# Nanobody design against a tail assembly chaperone

The target is a tail assembly chaperone, possibly a single domain of it. The binding site combines a largely nonpolar helical surface with neighboring loops, one of them rich in charged residues. The binder is a 116-residue nanobody, and both chains are numbered sequentially rather than by an antibody scheme.

Target sequence: MGAAEFKLTAPIKRGEDTIEVLELREPTAKDIKVLGFPITGEKRVDAAVVYDYIERLAAIPPSTVDQISASDFIGLMALVLGFFGGAPE

Starting nanobody: EVQLVESGGGLVQAGGSLRLSCAASGSLAGVLFIGWYRQAPGKQRVVVASIINSGILLYSNSVKGRFTISRDNAKNTVYLQMNSLKPEDTAVYYCWLLDSDLLQYWGQGTQVTVSS

Structure prediction before any mutation:
């Protein structure tokens, strides 16, 4: 089980703390039970579910997730989708 | 719809190098990210490297320092330079992208086999 690190290009705040790096733990079966899959059908991505995975896997509140820049969010989407991927073999 | 075609796989001895290519059938402008994942027999897929539309490069910890992702916008092609290859790098490598409509696309894969 490995963590993924993502260095934000636009730092965000959690309370008085400045966050420059997010660490995302690997999802478990429990996370999938709670959140579902971020992929619907064969290939469409549900960005709202990705948002929920960022919140849960990085252990940051929605008010902190809301601050993530659009370009950094796209990078985090790649990390989150990397845990799930596309069509199974 | 975008078609992705991987090439450059093959058999190589441990410590060797390979360069994978991923040719896209259309422009890569506007895609949110493009990158590579791999899947070894009997194992879950693993994201290897990606390029975000902002230009940020992402690598998994297992390949940092050994693999380099790059792209040639004029040729609509993405590359994965793989150095210091290890037997555990043996897998089918897939090119993969997310477009601006949040649709994912994958190529057919190219086999990389690293012998000890």
């Amino acid at each position: 089980m490995g963590a993924a690190e993502f260095k934000l290009t636009a730092p965000i705040k959690r309370g008085e703390d400045t966050i420059e790096v997010l660490e995302l733990r690997e999802p478990t079966a429990k996370d999938i039970k709670v959140l579902g899959f971020p992929i619907t059908g064969e290939k469409r991505v549900d960005a709202a579910v990705v948002y929920d995975y960022i919140e849960r896997l990085a252990a940051i509140p929605p008010s902190t997730v809301d601050q993530i820049s659009a370009s950094d969010f796209i990078g985090l989407m790649a990390l989150v989708l990397g845990f799930f991927g596309g069509a199974p073999e | 719809e975008v078609q992705l075609v991987e090439s450059g796989g093959g058999l190589v001895q441990a410590g060797g190098s390979l360069r994978l290519s991923c040719a896209a059938s259309g422009s890569l402008a506007g895609v949110l990210f493009i990158g590579w994942y791999r899947q070894a027999p009997g194992k879950q897929r693993v994201v290897v490297a990606s390029i975000i539309n902002s230009g940020i490069l992402l690598y998994s910890n297992s390949v940092k320092g050994r693999f380099t992702i790059s792209r040639d916008n004029a040729k609509n092609t993405v590359y994965l330079q793989m150095n210091s290859l290890k037997p555990e790098d043996t897998a089918v490598y897939y090119c993969w992208l997310l477009d601006s409509d949040l649709l994912q696309y994958w190529g057919q894969g190219t086999q990389v086999t690293v012998s000890s």

All structures and outcomes here are computed predictions, untested by experiment. Each design makes one change to the parent sequence, the best nanobody up to that point, and is compared with it.

## 1. L103R

Q: What does L103R do in the binder's CDR3?

A: It ranks worse. Leucine lies against target K43 and R44, whereas arginine gives up that packing for a hydrogen bond to the backbone of target E42. Binder W106 gains contact with target P88, but the lost packing, or a positive charge beside two basic residues, probably costs more.

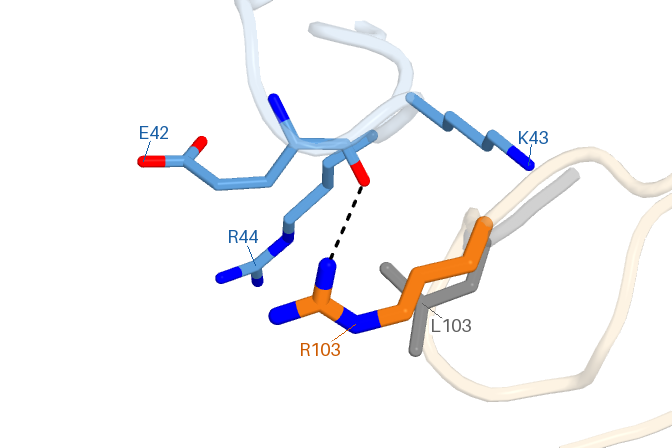
L103R near target E42, K43 and R44, with the old side chain gray, the new one orange and target residues blue. These views use one predicted model apiece and draw its polar contacts as dashes; the text counts only contacts that most of the models share.

## 2. L102A

Q: How does L102A, also in CDR3, fare?

A: It is predicted to be severely damaging. Leucine rests against target V45 while their backbones form a hydrogen bond; with alanine, no reliable binding pose emerges. Alanine could make the same backbone bond, so the missing nonpolar bulk is the likely cause.

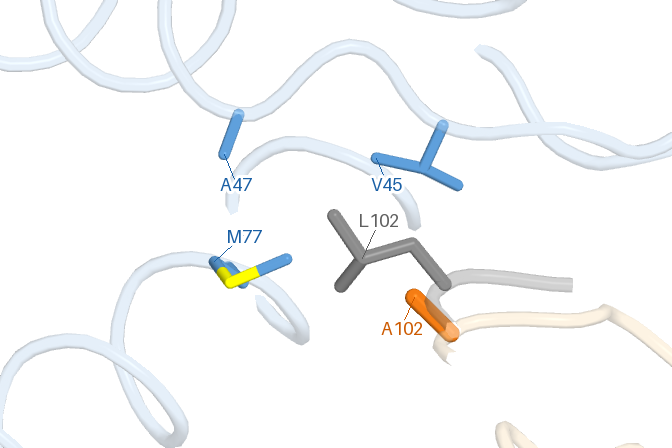
L102A laid onto the parent's pose, with target V45, A47 and M77.

## 3. Q104S

Q: What follows from Q104S in CDR3?

A: The design comes out behind in the prediction. Serine keeps the backbone pairing with target K43 and adds a hydrogen bond to that residue's backbone. It loses glutamine's packing against target K43 and V45, which appears to matter more.

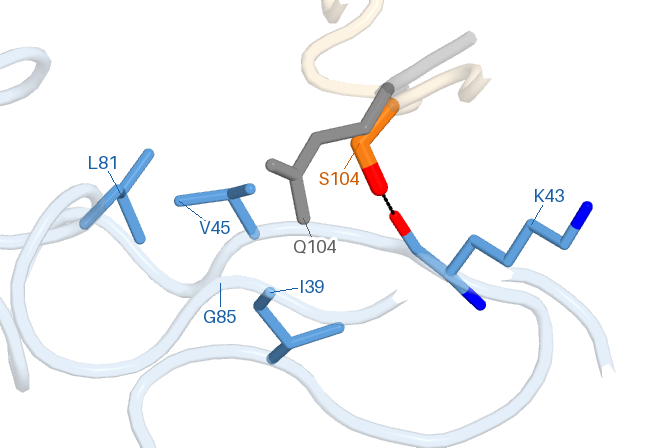
Q104S with target I39, K43, V45, L81 and G85.

## 4. L102T

Q: What happens with L102T in CDR3?

A: It ranks far worse, and the complex can no longer be modelled with confidence. Threonine is shorter and more polar than leucine. Together with the alanine result, this suggests that the contact with target V45 needs a sizeable hydrophobic side chain.

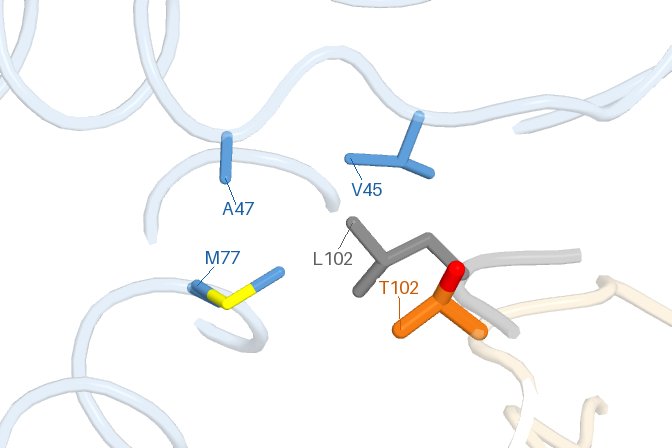
L102T laid onto the parent's pose, with target V45, A47 and M77.

## 5. F33W

Q: What is the effect of F33W in CDR1?

A: The prediction puts it far behind. Phenylalanine sits against A78 and L81 on a target helix, while the tryptophan design has no dependable pose. The larger ring may simply not fit.

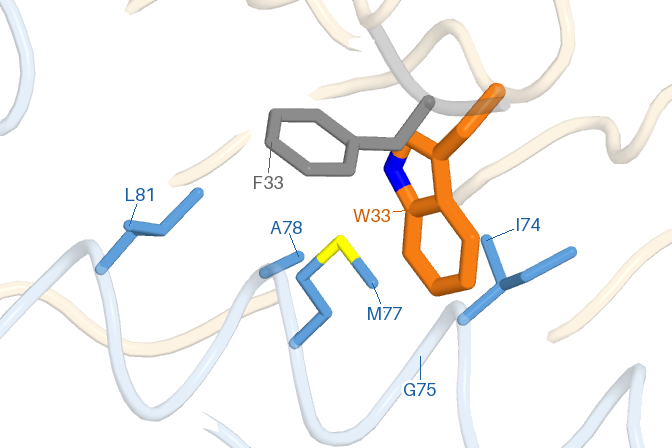
F33W with target I74, G75, M77, A78 and L81.

## 6. L98P

Q: How does CDR3 respond to L98P?

A: This change is predicted to be highly damaging. Leucine touches target V45, and with proline the binder's placement becomes uncertain. Proline removes the leucine side chain and also constrains the backbone, so either lost packing or a distorted loop could be responsible.

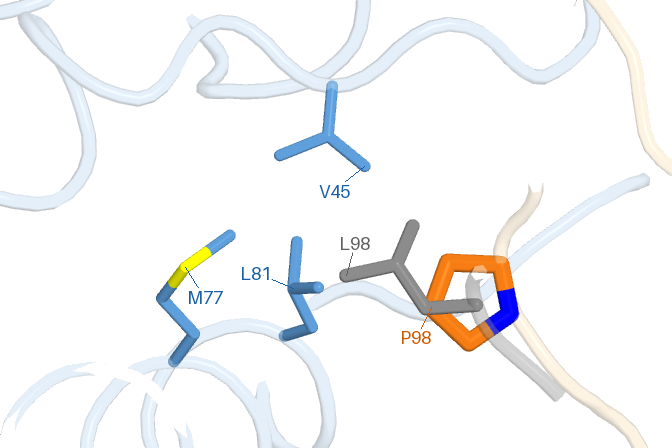
L98P laid onto the parent's pose, with target V45, M77 and L81.

## 7. Q104L

Q: How does Q104L in CDR3 compare?

A: It is predicted to be advantageous and becomes the parent sequence. Leucine retains the backbone bond to target K43 and the packing against target K43 and V45, and also reaches target I39. A nonpolar side chain plausibly suits these neighbors better than an amide. Elsewhere, binder R45 gains a hydrogen bond to the backbone of target F84, and binder W106 meets target A87.

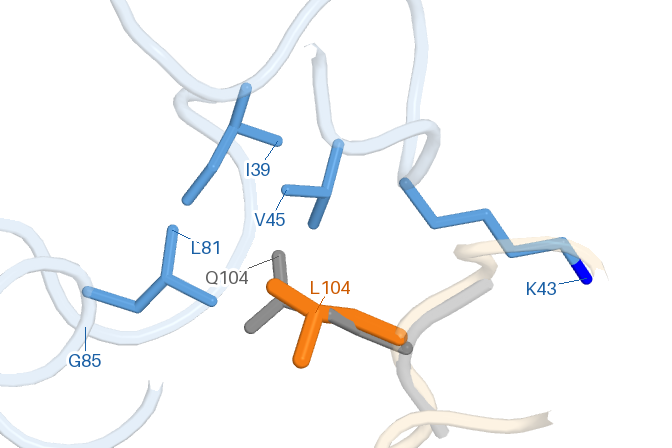
Q104L with target I39, K43, V45, L81 and G85.

## 8. I56V

Q: What does I56V do in CDR2?

A: It is predicted to be tolerated, with no real gain, so I56 stays. The shorter valine only grazes target T9, which isoleucine contacts more fully. Binder S54 gains a hydrogen bond to target S71, perhaps offsetting the loss.

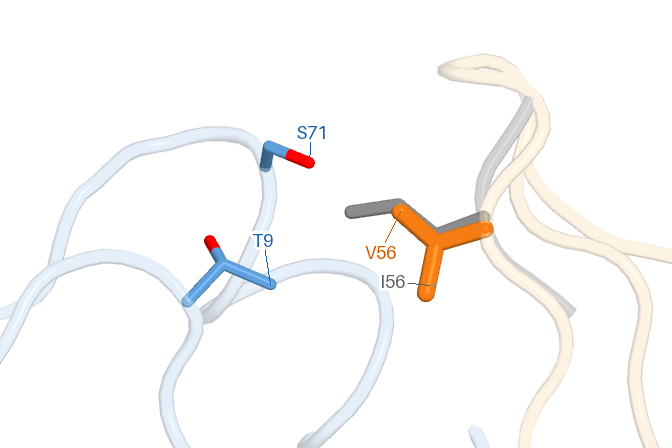
I56V with target T9 and S71.

## 9. I52T

Q: Where does I52T, in CDR2, leave the design?

A: It comes out ahead in the prediction and is carried forward with Q104L. Isoleucine contacts target I74 and G75, while threonine keeps only I74, and binder R45 loses its bond to target F84. These losses do not explain the gain, though a small polar group may suit the spot.

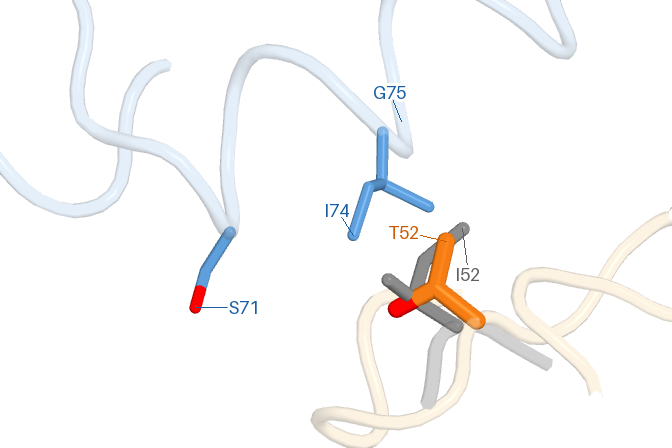
I52T with target S71, I74 and G75.

## 10. L103Y

Q: What comes of L103Y in CDR3?

A: The ranking hardly moves, and L103 is retained. Tyrosine stays against target R44, although both it and binder L104 lose packing with target K43. Leucine and tyrosine are uncharged and touch target R44, which may be why they do better than arginine.

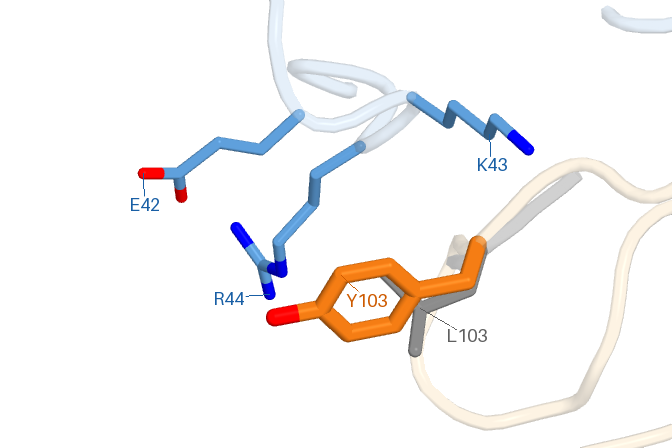
L103Y with target E42, K43 and R44.

## 11. A29G

Q: How does A29G in CDR1 fare?

A: It is predicted to be neutral and is not kept. Neither residue makes lasting contact with the target, so the missing methyl group probably matters little to the interface.

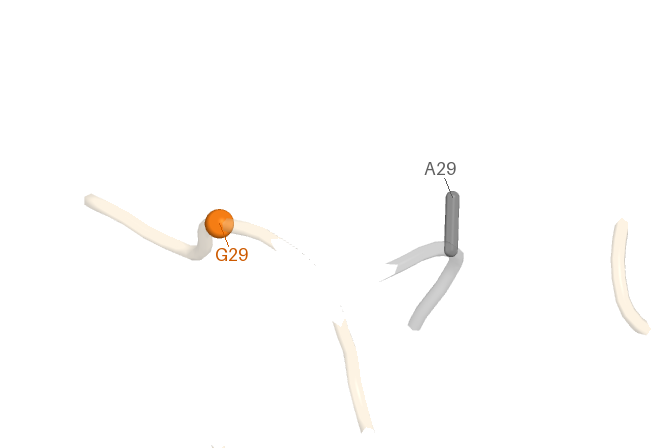
A29G with the old binder laid onto the new pose and no target residue close enough to draw.

## 12. Y105F

Q: What is the effect of Y105F in CDR3?

A: The design ranks level with the parent sequence, which stays in place. Both rings merely brush target K43, so tyrosine's hydroxyl seems to contribute little.

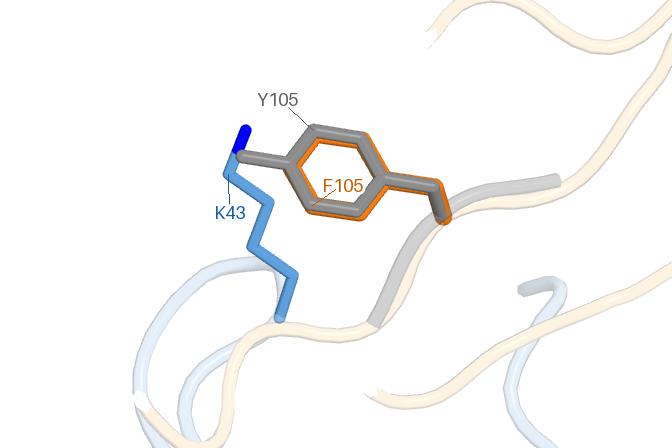
Y105F beside target K43.

## 13. L104R

Q: What happens with L104R in CDR3?

A: It ranks worse. Arginine keeps the contacts with target I39 and V45 and the backbone pairing with target K43, and adds a hydrogen bond to the backbone of target E42. However, both it and binder W106 lose packing against target K43. As with serine, an extra hydrogen bond seems a poor trade for that packing.

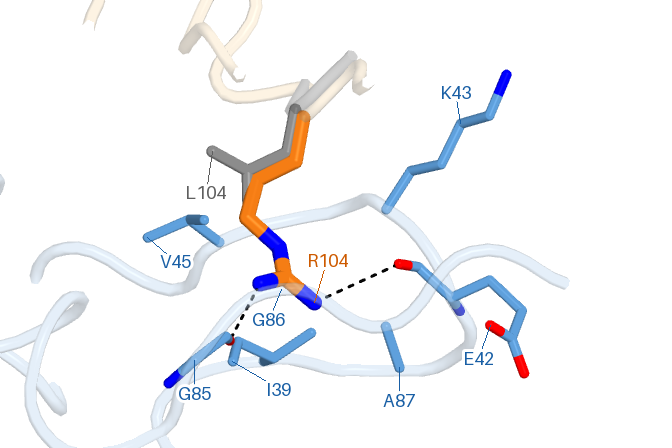
L104R with target I39, E42, K43, V45, G85, G86 and A87.

## 14. L32E

Q: How does L32E in CDR1 compare?

A: It is predicted to be damaging. Both side chains touch target I74, so the difference is probably chemical: a carboxylate is a poorer partner for isoleucine than a hydrocarbon is.

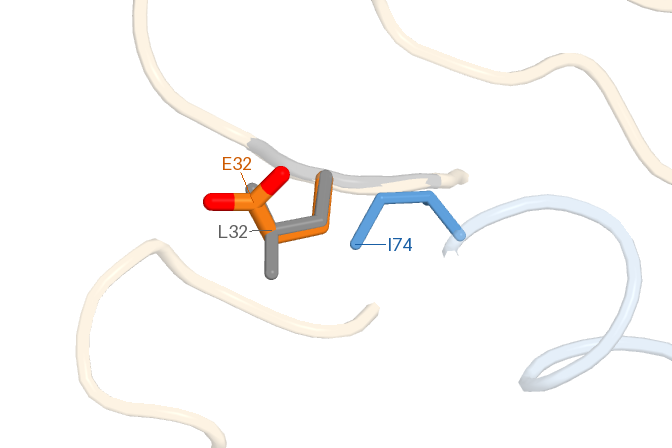
L32E beside target I74.

## 15. T52V

Q: What does T52V do in CDR2?

A: The change comes out behind in the prediction, although valine touches target I74 just as threonine does. The two are similar in shape, and isoleucine also trails threonine. That points to a benefit from the hydroxyl, even though no hydrogen bond from it to the target is seen.

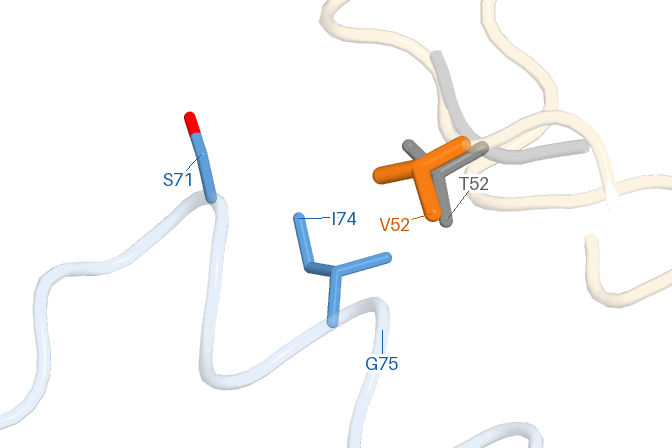
T52V with target S71, I74 and G75.

## 16. I34A

Q: What follows from I34A in CDR1?

A: It ranks better and is kept. Neither residue has a steady contact with the target, so direct contacts cannot explain the result. A smaller side chain might let neighboring binder residues, such as F33, settle differently.

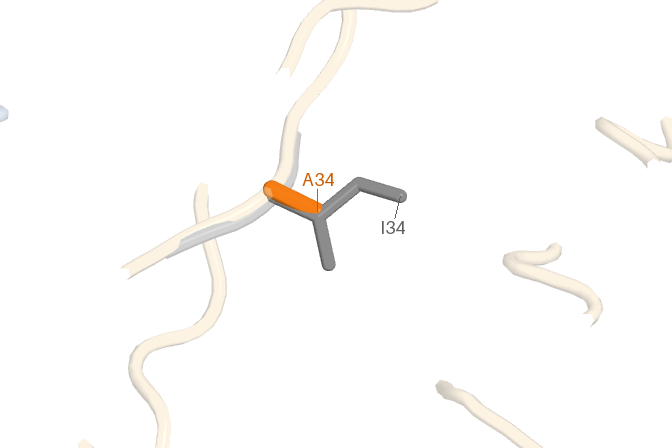
I34A, with no target residue close enough to draw.

## The resulting nanobody

The best design combines Q104L, I52T and I34A. It ranks far better than the starting nanobody, and its interface is predicted with confidence.

Final sequence: EVQLVESGGGLVQAGGSLRLSCAASGSLAGVLFAGWYRQAPGKQRVVVASITNSGILLYSNSVKGRFTISRDNAKNTVYLQMNSLKPEDTAVYYCWLLDSDLLLYWGQGTQVTVSS

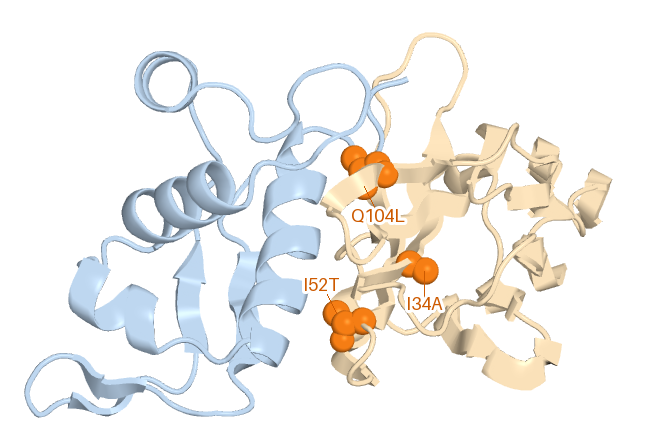
The final complex, with the target pale blue, the binder pale orange and side chains that differ from the start as orange spheres.

## What this target wants from a binder

Along the target's charged loop, the predictions favor backbone pairing supported by nonpolar side chains. Binder L102 and L104 hydrogen-bond to the backbones of target V45 and K43, and binder L98, L102 and L104 gather around target V45. Leucine is the best residue tried at each, while binder position 103 accepts leucine or tyrosine against target R44.

On the helical surface, the predictions favor binder F33 against target I74, M77, A78 and L81, with nonpolar L32 and small, polar T52 beside target I74. Alanine is preferred to isoleucine at binder position 34. Binder Y37, R45, W96 and W106 contact the target's C-terminal loop, but their importance is untested.

The changes predicted to be most harmful are alanine or threonine at binder position 102, proline at 98 and tryptophan at 33. The predictions also disfavor arginine at 103 or 104, serine at 104, glutamate at 32 and valine at 52. Beside the charged loop, they favor keeping close packing over trading it for another hydrogen bond.